Researcher: The target is Doc-like protein, with the sequence: MITLEYICKINKKMIERYGGAGIGIRNKNLAISIIDGINQEVFGRVMYPTVEEKISHIVVGIIQGHIFIDANKRTGLATLLILCDKYNIDVNYDKENLAIEIALNKINESDLSNMLKKWNKK

The starting binder is: MSVSNKIQALYFEFMVSGDEAIFNEMSTLFKKHFPDDYEKFKAAPEDDKEDVAAEVLKEDYRRRNAQ

Predicted structure:
Amino acid sequence: MITLEYICKINKKMIERYGGAGIGIRNKNLAISIIDGINQEVFGRVMYPTVEEKISHIVVGIIQGHIFIDANKRTGLATLLILCDKYNIDVNYDKENLAIEIALNKINESDLSNMLKKWNKK
Amino acid sequence: MSVSNKIQALYFEFMVSGDEAIFNEMSTLFKKHFPDDYEKFKAAPEDDKEDVAAEVLKEDYRRRNAQ
Repeated sequence: MITLEYICKINKKMIERYGGAGIGIRNKNLAISIIDGINQEVFGRVMYPTVEEKISHIVVGIIQGHIFIDANKRTGLATLLILCDKYNIDVNYDKENLAIEIALNKINESDLSNMLKKWNKK
Repeated sequence: MSVSNKIQALYFEFMVSGDEAIFNEMSTLFKKHFPDDYEKFKAAPEDDKEDVAAEVLKEDYRRRNAQ
């Protein structure tokens, strides 16, 4: 789906382009846990079985987990758009407000997953 | 897939990778579907290009949701 290395490159570019307090990971253990977690099985059950649930876990994890020193919202939004394009999901939302509403937990991981499923016309 | 969402995603992928094939794909779609805005984008100083592109994509979102 996507590597932590690639997401870190996104974060670097966001800071280089728009400024910020610093490039890179603030909480490495959480960052690894989020990315590795998308394929996690607990008692033989896949925790994130759909593409939409995997995308939501990653994006909400970036933004709400504050895994980077800075630009967590911008990094999370860029990650969302890249993944949605990869999986042919047509985001139909005000993208600036989407990232803010995720950060405020007005849209949680379950909410974003359901929104992505609605936008995914298969 | 909306063309504006595709252009935006390709622009971010190009920004990260520097891959000219990605930039060419993005530019082809941009020129085809938003030709006047593409000329504005192409003519803009390098530091302003992303802001020009972002405004085009934001306007497309507004049109799609005005209905």

Modeller: All structures here are computed, and every verdict on binding is a prediction from a modelled interface score, not a measurement.

Researcher: The first step is D48E+R64Y, both in binder helix 4. What happens?

Modeller: The score is about the same, so the starting design stays. Position 48 has no stable target contact with either side chain. Y64 gives up the arginine's hydrogen bond to target N92 but also removes a positive charge near target K95, and these effects may cancel.

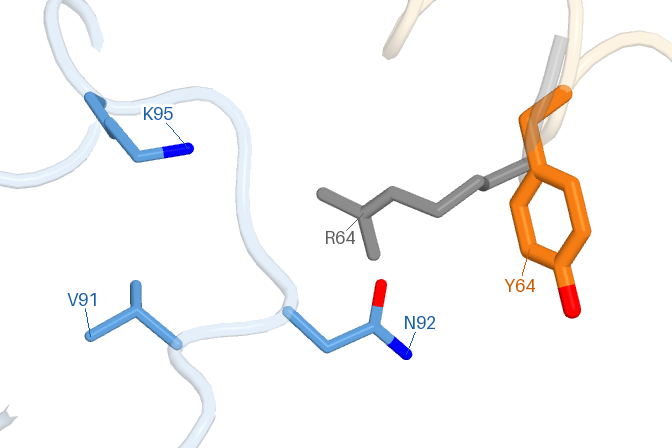
Binder mutation R64Y, with the old side chain gray, the new one orange, and target V91, N92 and K95 blue. Dashes in these pictures mark polar contacts in a single prediction; some don't hold up in repeat predictions, and the text doesn't count them.

Researcher: What about F12Y+E13K, in helix 1?

Modeller: It is superior by the score and becomes the best design so far. Y12 lies against target M14, A78, L81 and I82, as F12 does. Position 13 still touches target I82, but lysine forms a salt bridge with target D85, where glutamate puts two negative charges together. Relieving that repulsion is the likeliest explanation, though the mutations come as a pair.

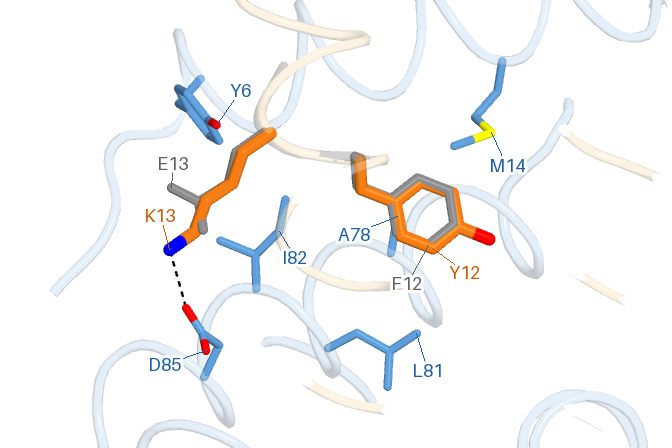
F12Y+E13K beside target M14, A78, L81, I82 and D85.

Researcher: And reverting position 12 alongside a helix 4 mutation, Y12F+D51G?

Modeller: The two designs score about level, so Y12 and D51 stay. Both rings meet the same target residues, and position 51 has no lasting contact. The tyrosine hydroxyl seems dispensable in this setting, which points to position 13 for the previous gain.

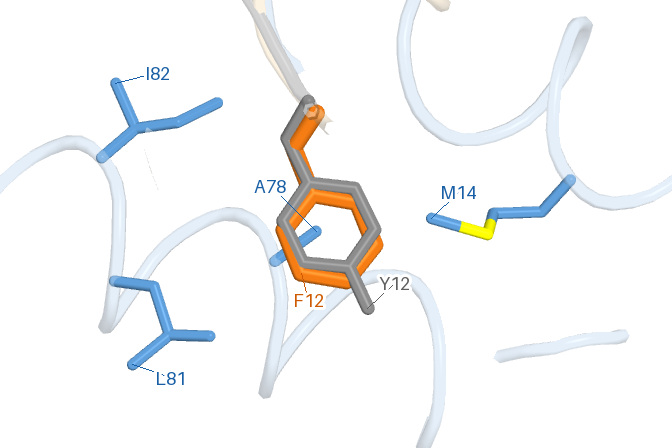
Y12F among target M14, A78, L81 and I82.

Researcher: How does K13R+D47S, in helices 1 and 4, compare?

Modeller: It makes little difference to the score and is not kept. R13 still touches target I82 but has no salt bridge to D85, and S47 loses a backbone hydrogen bond to target R17. Avoiding a negative charge at 13 may matter more than forming the bridge.

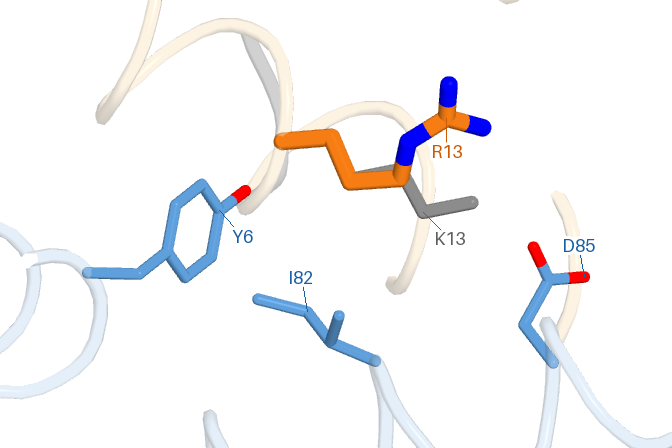
K13R near target Y6, I82 and D85.

Researcher: What does M1V+A9M do, in the opening loop and helix 1?

Modeller: That variant is far inferior by the score and is dropped. It has no reliable predicted placement. In the best design so far, M1 rests on target D85 and N88, and A9 sits against target D85. Methionine may be too large for the alanine's space, but the loss of M1 could also contribute.

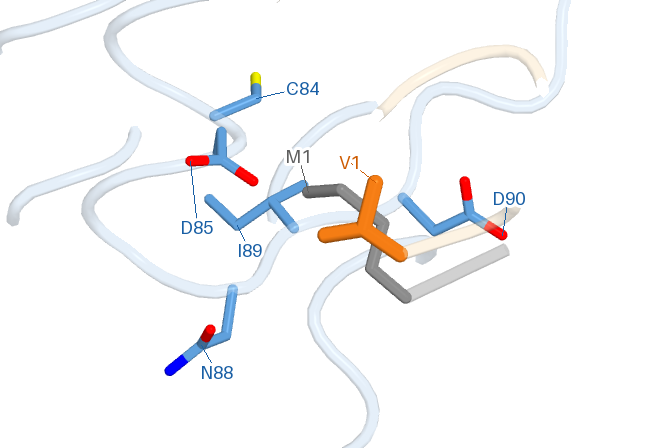
M1V with target D85, N88, I89 and D90.

Researcher: Next is K6R+L57A, in helices 1 and 4.

Modeller: By the score it is far superior, and both mutations carry forward. R6 retains the lysine's salt bridge to target D85. L57 has no stable target contact, and A57 only grazes target K95, so these contacts do not explain so large a gain. A smaller side chain might let helix 4 settle differently.

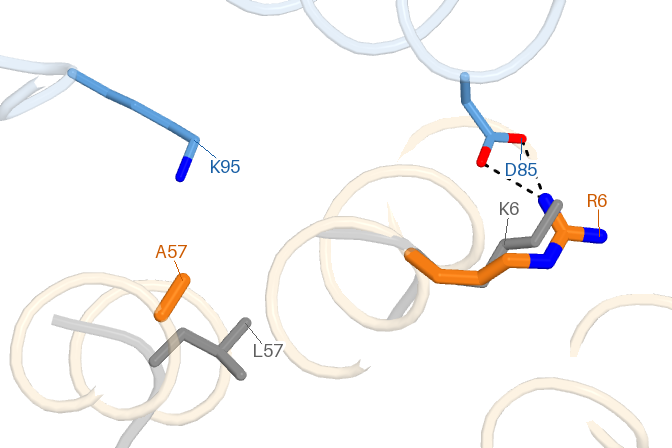
K6R+L57A with target D85 and K95.

Researcher: What about Q8I+Y11F+H33N+A43D, spread over the first three helices?

Modeller: This is inferior by the score, so none is kept. Q8 contacts target L81 and hydrogen-bonds to target K95, whereas I8 only brushes that leucine. F11 lacks the hydroxyl with which Y11 bonds to target R17. Positions 33 and 43 make no regular contact, so the lost polar interactions are the likelier cause.

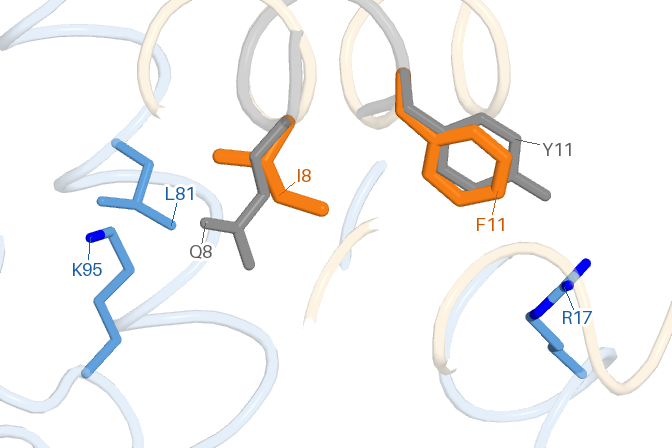
Q8I+Y11F beside target R17, L81 and K95.

Researcher: And R6K+Y61L, restoring the lysine and changing helix 4?

Modeller: The score hardly moves, and the best design so far stands. K6 also bridges to target D85. L61 keeps the tyrosine's contacts with target N92 and Y93 but leaves target D94, which pairs with binder K58 instead. Since reverting position 6 shows no cost here, L57A probably accounts for the earlier large gain.

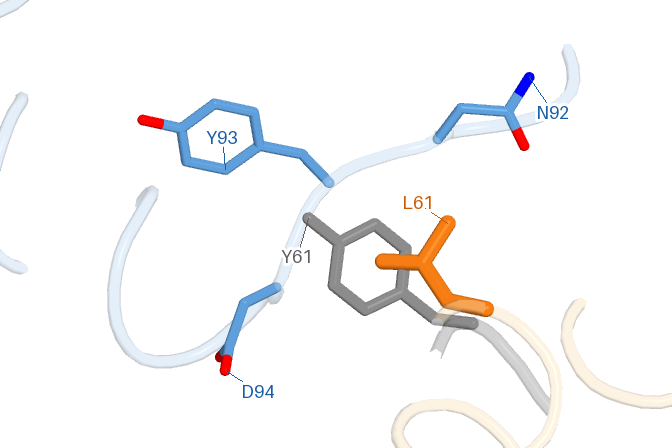
Y61L against target N92, Y93 and D94.

Researcher: How does D47Y+Y61R fare, both in helix 4?

Modeller: It comes out far inferior by the score and is discarded. D47 lies against target R17, and Y61 against the target loop from N92 to D94, but the variant cannot be placed with confidence. Charged, flexible arginine may suit that loop less than tyrosine or leucine, or the bulk of Y47 may interfere.

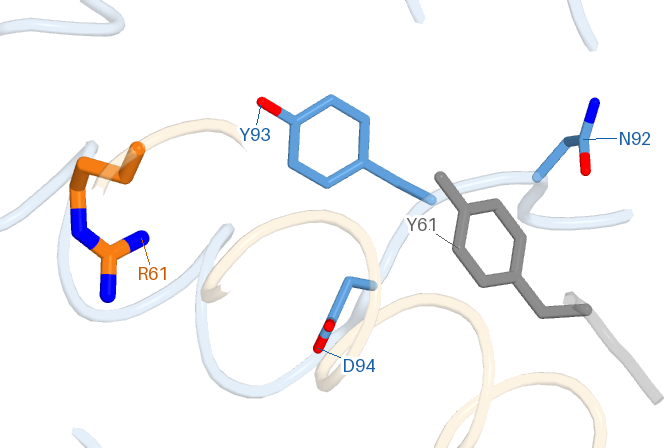
Y61R laid onto the earlier design's pose, with target N92, Y93 and D94.

Researcher: What comes of Q8F+Y12F+D51P+K58V?

Modeller: The result is far inferior by the score, and nothing carries forward. F8 still touches target L81 and K95 but cannot make glutamine's hydrogen bond, while F12 keeps its neighbours. In helix 4, V58 meets target E96, and position 51 only skims target Y18 before and after. Proline may distort that helix, though no single cause is isolated.

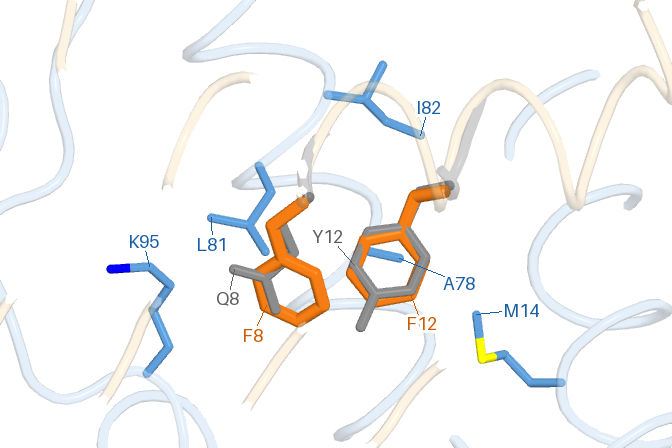
Q8F+Y12F with target M14, A78, L81, I82 and K95.

Researcher: What about K13I+Y61L?

Modeller: It roughly ties with the best design so far and is not adopted. I13 keeps contact with target I82 without the bridge to D85, and L61 again covers target N92 and Y93. This supports the idea that position 13 need not be positive.

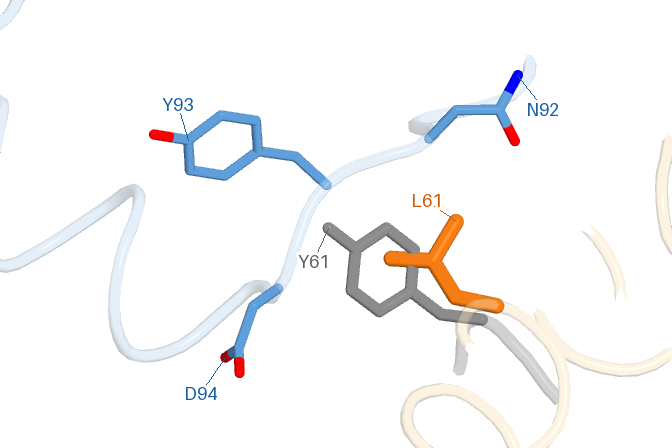
Y61L beside target N92, Y93 and D94.

Researcher: The next step is D47I+E50W+K58G+Y61L, all in helix 4.

Modeller: By the score it is far inferior, so it is set aside. I47 makes a backbone hydrogen bond to target R17. W50 lies on target R17 and Y18 but loses glutamate's hydrogen bond to the latter, and G58 gives up light contacts with target D94 and E96. Y61L is tolerated elsewhere, so a helix loosened by glycine or crowded by the new hydrophobic groups seems more plausible.

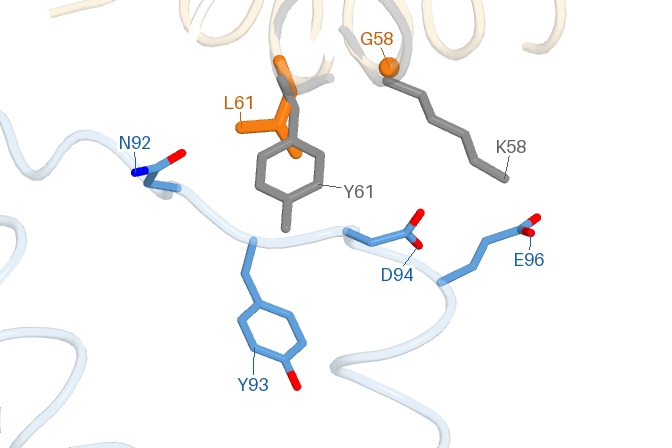
K58G+Y61L with target N92, Y93, D94 and E96.

Researcher: And V16E+A57D, in helices 1 and 4?

Modeller: This pair is far inferior by the score and is rejected. No dependable pose emerges. V16 sits against target Y6, K9 and I10, a largely nonpolar surface where burying a carboxylate would probably be costly. A57 only grazes target K95, but aspartate there could also destabilize the helix.

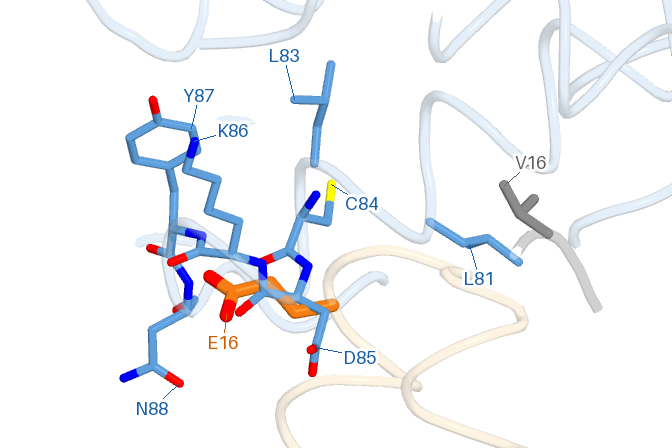
V16E laid onto the earlier design's pose, with target L81 and L83 through N88.

Researcher: What does D36E+N65Q do, in helices 3 and 4?

Modeller: It leaves the score essentially unchanged, and neither mutation is taken up. Position 36 has no stable contact either way. The longer Q65 only brushes target N92, and the hydrogen bonds to that residue from binder N65 and R64 both disappear, suggesting they contribute little.

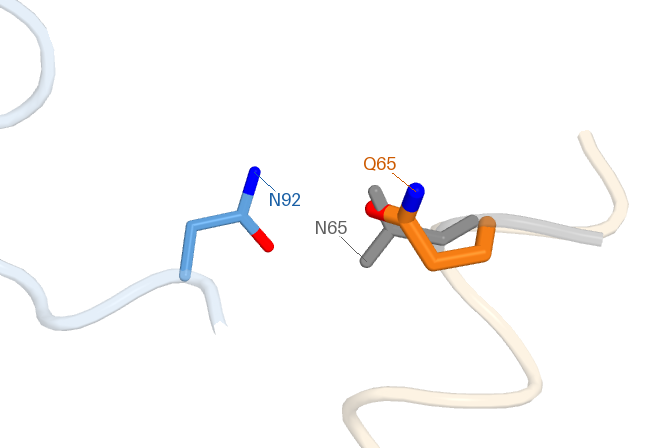
N65Q next to target N92.

Researcher: How about M1W+Y61F, near opposite ends of the binder?

Modeller: That is inferior by the score and is not kept. F61 preserves the tyrosine's contacts. W1 touches target N88 and K121, leaving methionine's partners I89 and D90, and binder S2 loses its hydrogen bond to target D90. The disturbed opening loop is the more likely cause.

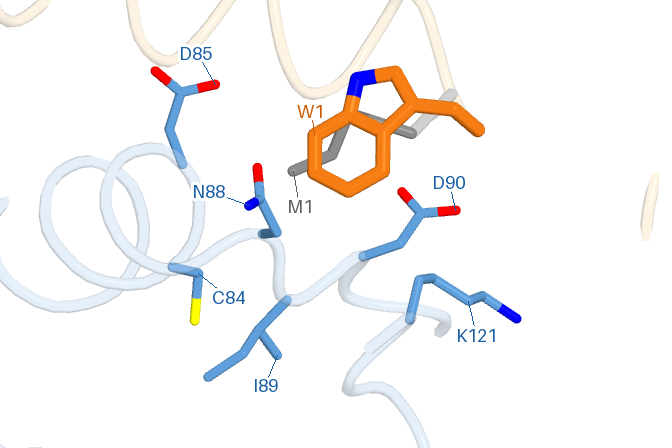
M1W with target N88, I89, D90 and K121.

Researcher: What happens with R6K+K13I+Y61L+N65Q?

Modeller: The combination is superior by the score and becomes the best design so far. K6 rests against target D85 and keeps the salt bridge, while I13 trades its bridge for packing against target I82 and D85. L61 covers target N92 and Y93, and Q65 loses the hydrogen bond to that asparagine. Binder M15 and K58 gain contacts with target R17 and D94, respectively. Each mutation appears earlier in a level step, so small packing gains may be adding up.

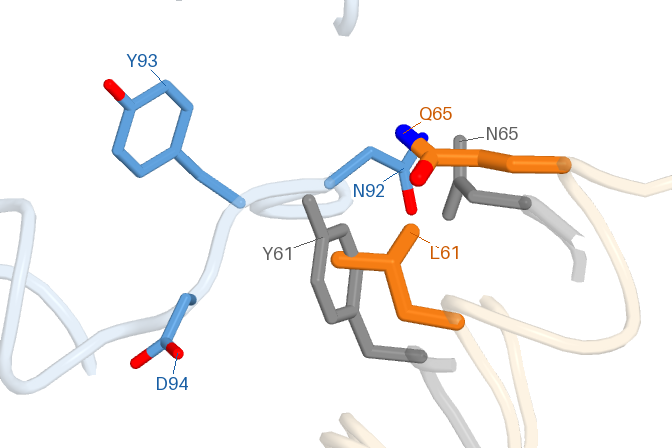
Y61L+N65Q along target N92, Y93 and D94.

Researcher: And V16D+A57D on that design?

Modeller: It is far inferior by the score, so V16 and A57 stay. As with glutamate at 16, the predicted placement is unreliable. An acid probably cannot replace valine against target Y6 and I10, but both variants contain A57D, so the two positions cannot be separated.

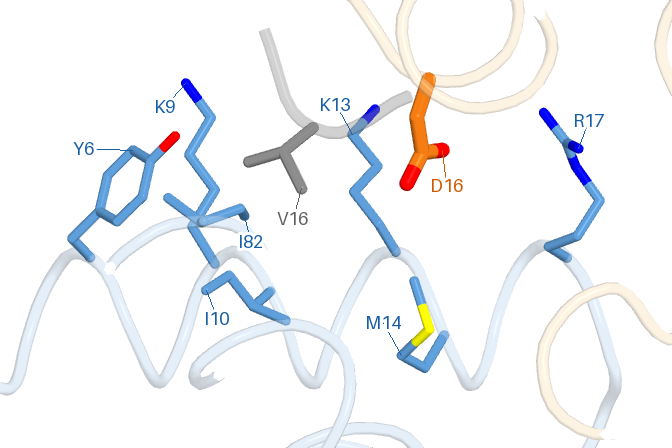
V16D laid onto the earlier design's pose, with target Y6, K9, I10 and M14.

Researcher: What about Y11D+Y12A+I13T+E46Q, in helices 1 and 4?

Modeller: This variant too is far inferior by the score and is dropped. The pose shifts, and although D11 bonds with target R17 and Y18, A12 and T13 lose their hold on the hydrophobic patch around target I82. Q46 also loses glutamate's salt bridge and backbone hydrogen bond to target R17. The new polar contacts apparently cannot make up for these losses.

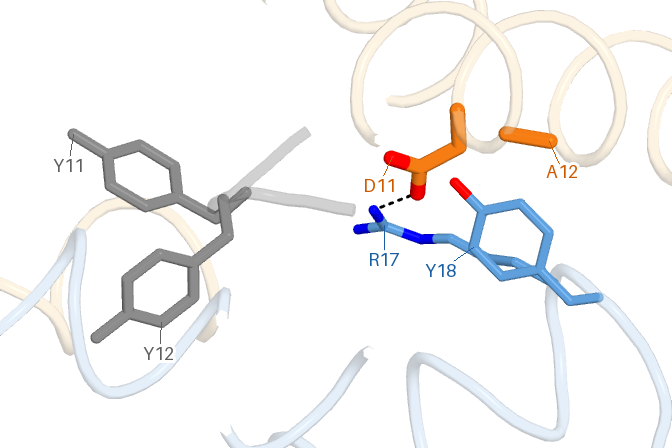
Y11D+Y12A with target R17 and Y18, the old binder laid onto the new pose.

Researcher: How does Y12F+Q65H compare?

Modeller: By the score it is far inferior, and it is not kept. F12 still meets target M14, A78 and L81 but loses I82. H65 loses a faint contact with target N92, and binder K58 no longer rests on target D94. These modest changes do not readily explain the size of the drop, especially as Y12F is tolerated earlier.

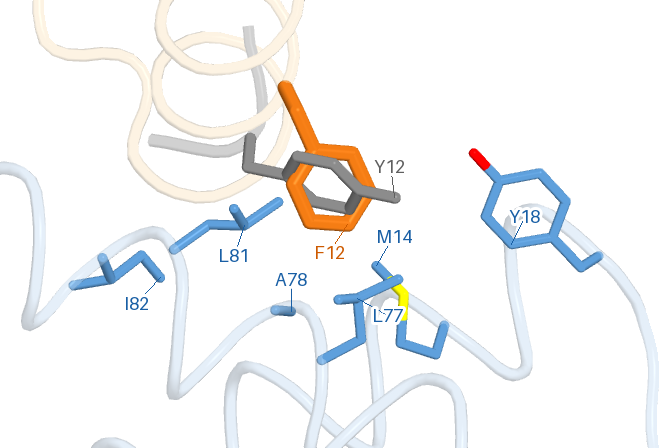
Y12F surrounded by target M14, Y18, L77, A78, L81 and I82.

Researcher: Which design is best overall?

Modeller: The one from the R6K+K13I+Y61L+N65Q step. It differs from the start by F12Y+E13I+L57A+Y61L+N65Q, is far superior to it by the score, and has a confidently predicted interface.

Its sequence is: MSVSNKIQALYYIFMVSGDEAIFNEMSTLFKKHFPDDYEKFKAAPEDDKEDVAAEVAKEDLRRRQAQ

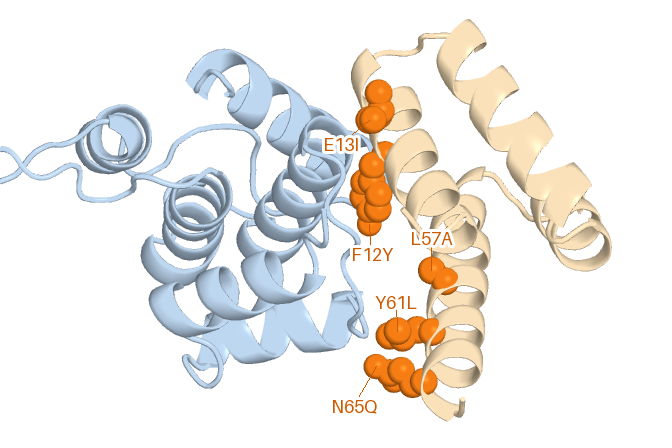
The final complex, with the target pale blue, the binder pale orange and side chains that differ from the start as orange spheres.

Researcher: What does this target want from a binder?

Modeller: The predictions favor a helix 1 that covers the target's hydrophobic patch: tyrosine at 12 against target M14, A78, L81 and I82, isoleucine or a basic residue at 13, and valine at 16 against target Y6 and I10. Near target D85, they favor a positive residue at 6 and probably a small one at 9.

Around this core, binder M1, S2 and N5 hold the target loop near D90, while binder Y11 and E46 offer polar groups to target R17. Both variants replacing binder Q8 fare worse. In helix 4, alanine is favored at 57, and leucine or tyrosine at 61 against target N92 and Y93.

The predictions argue against acids at 13, 16 and 57, losing the ring at 12, tryptophan at 1, arginine at 61, proline at 51 and glycine at 58. Each of those warnings is an inference from mutations made in combination.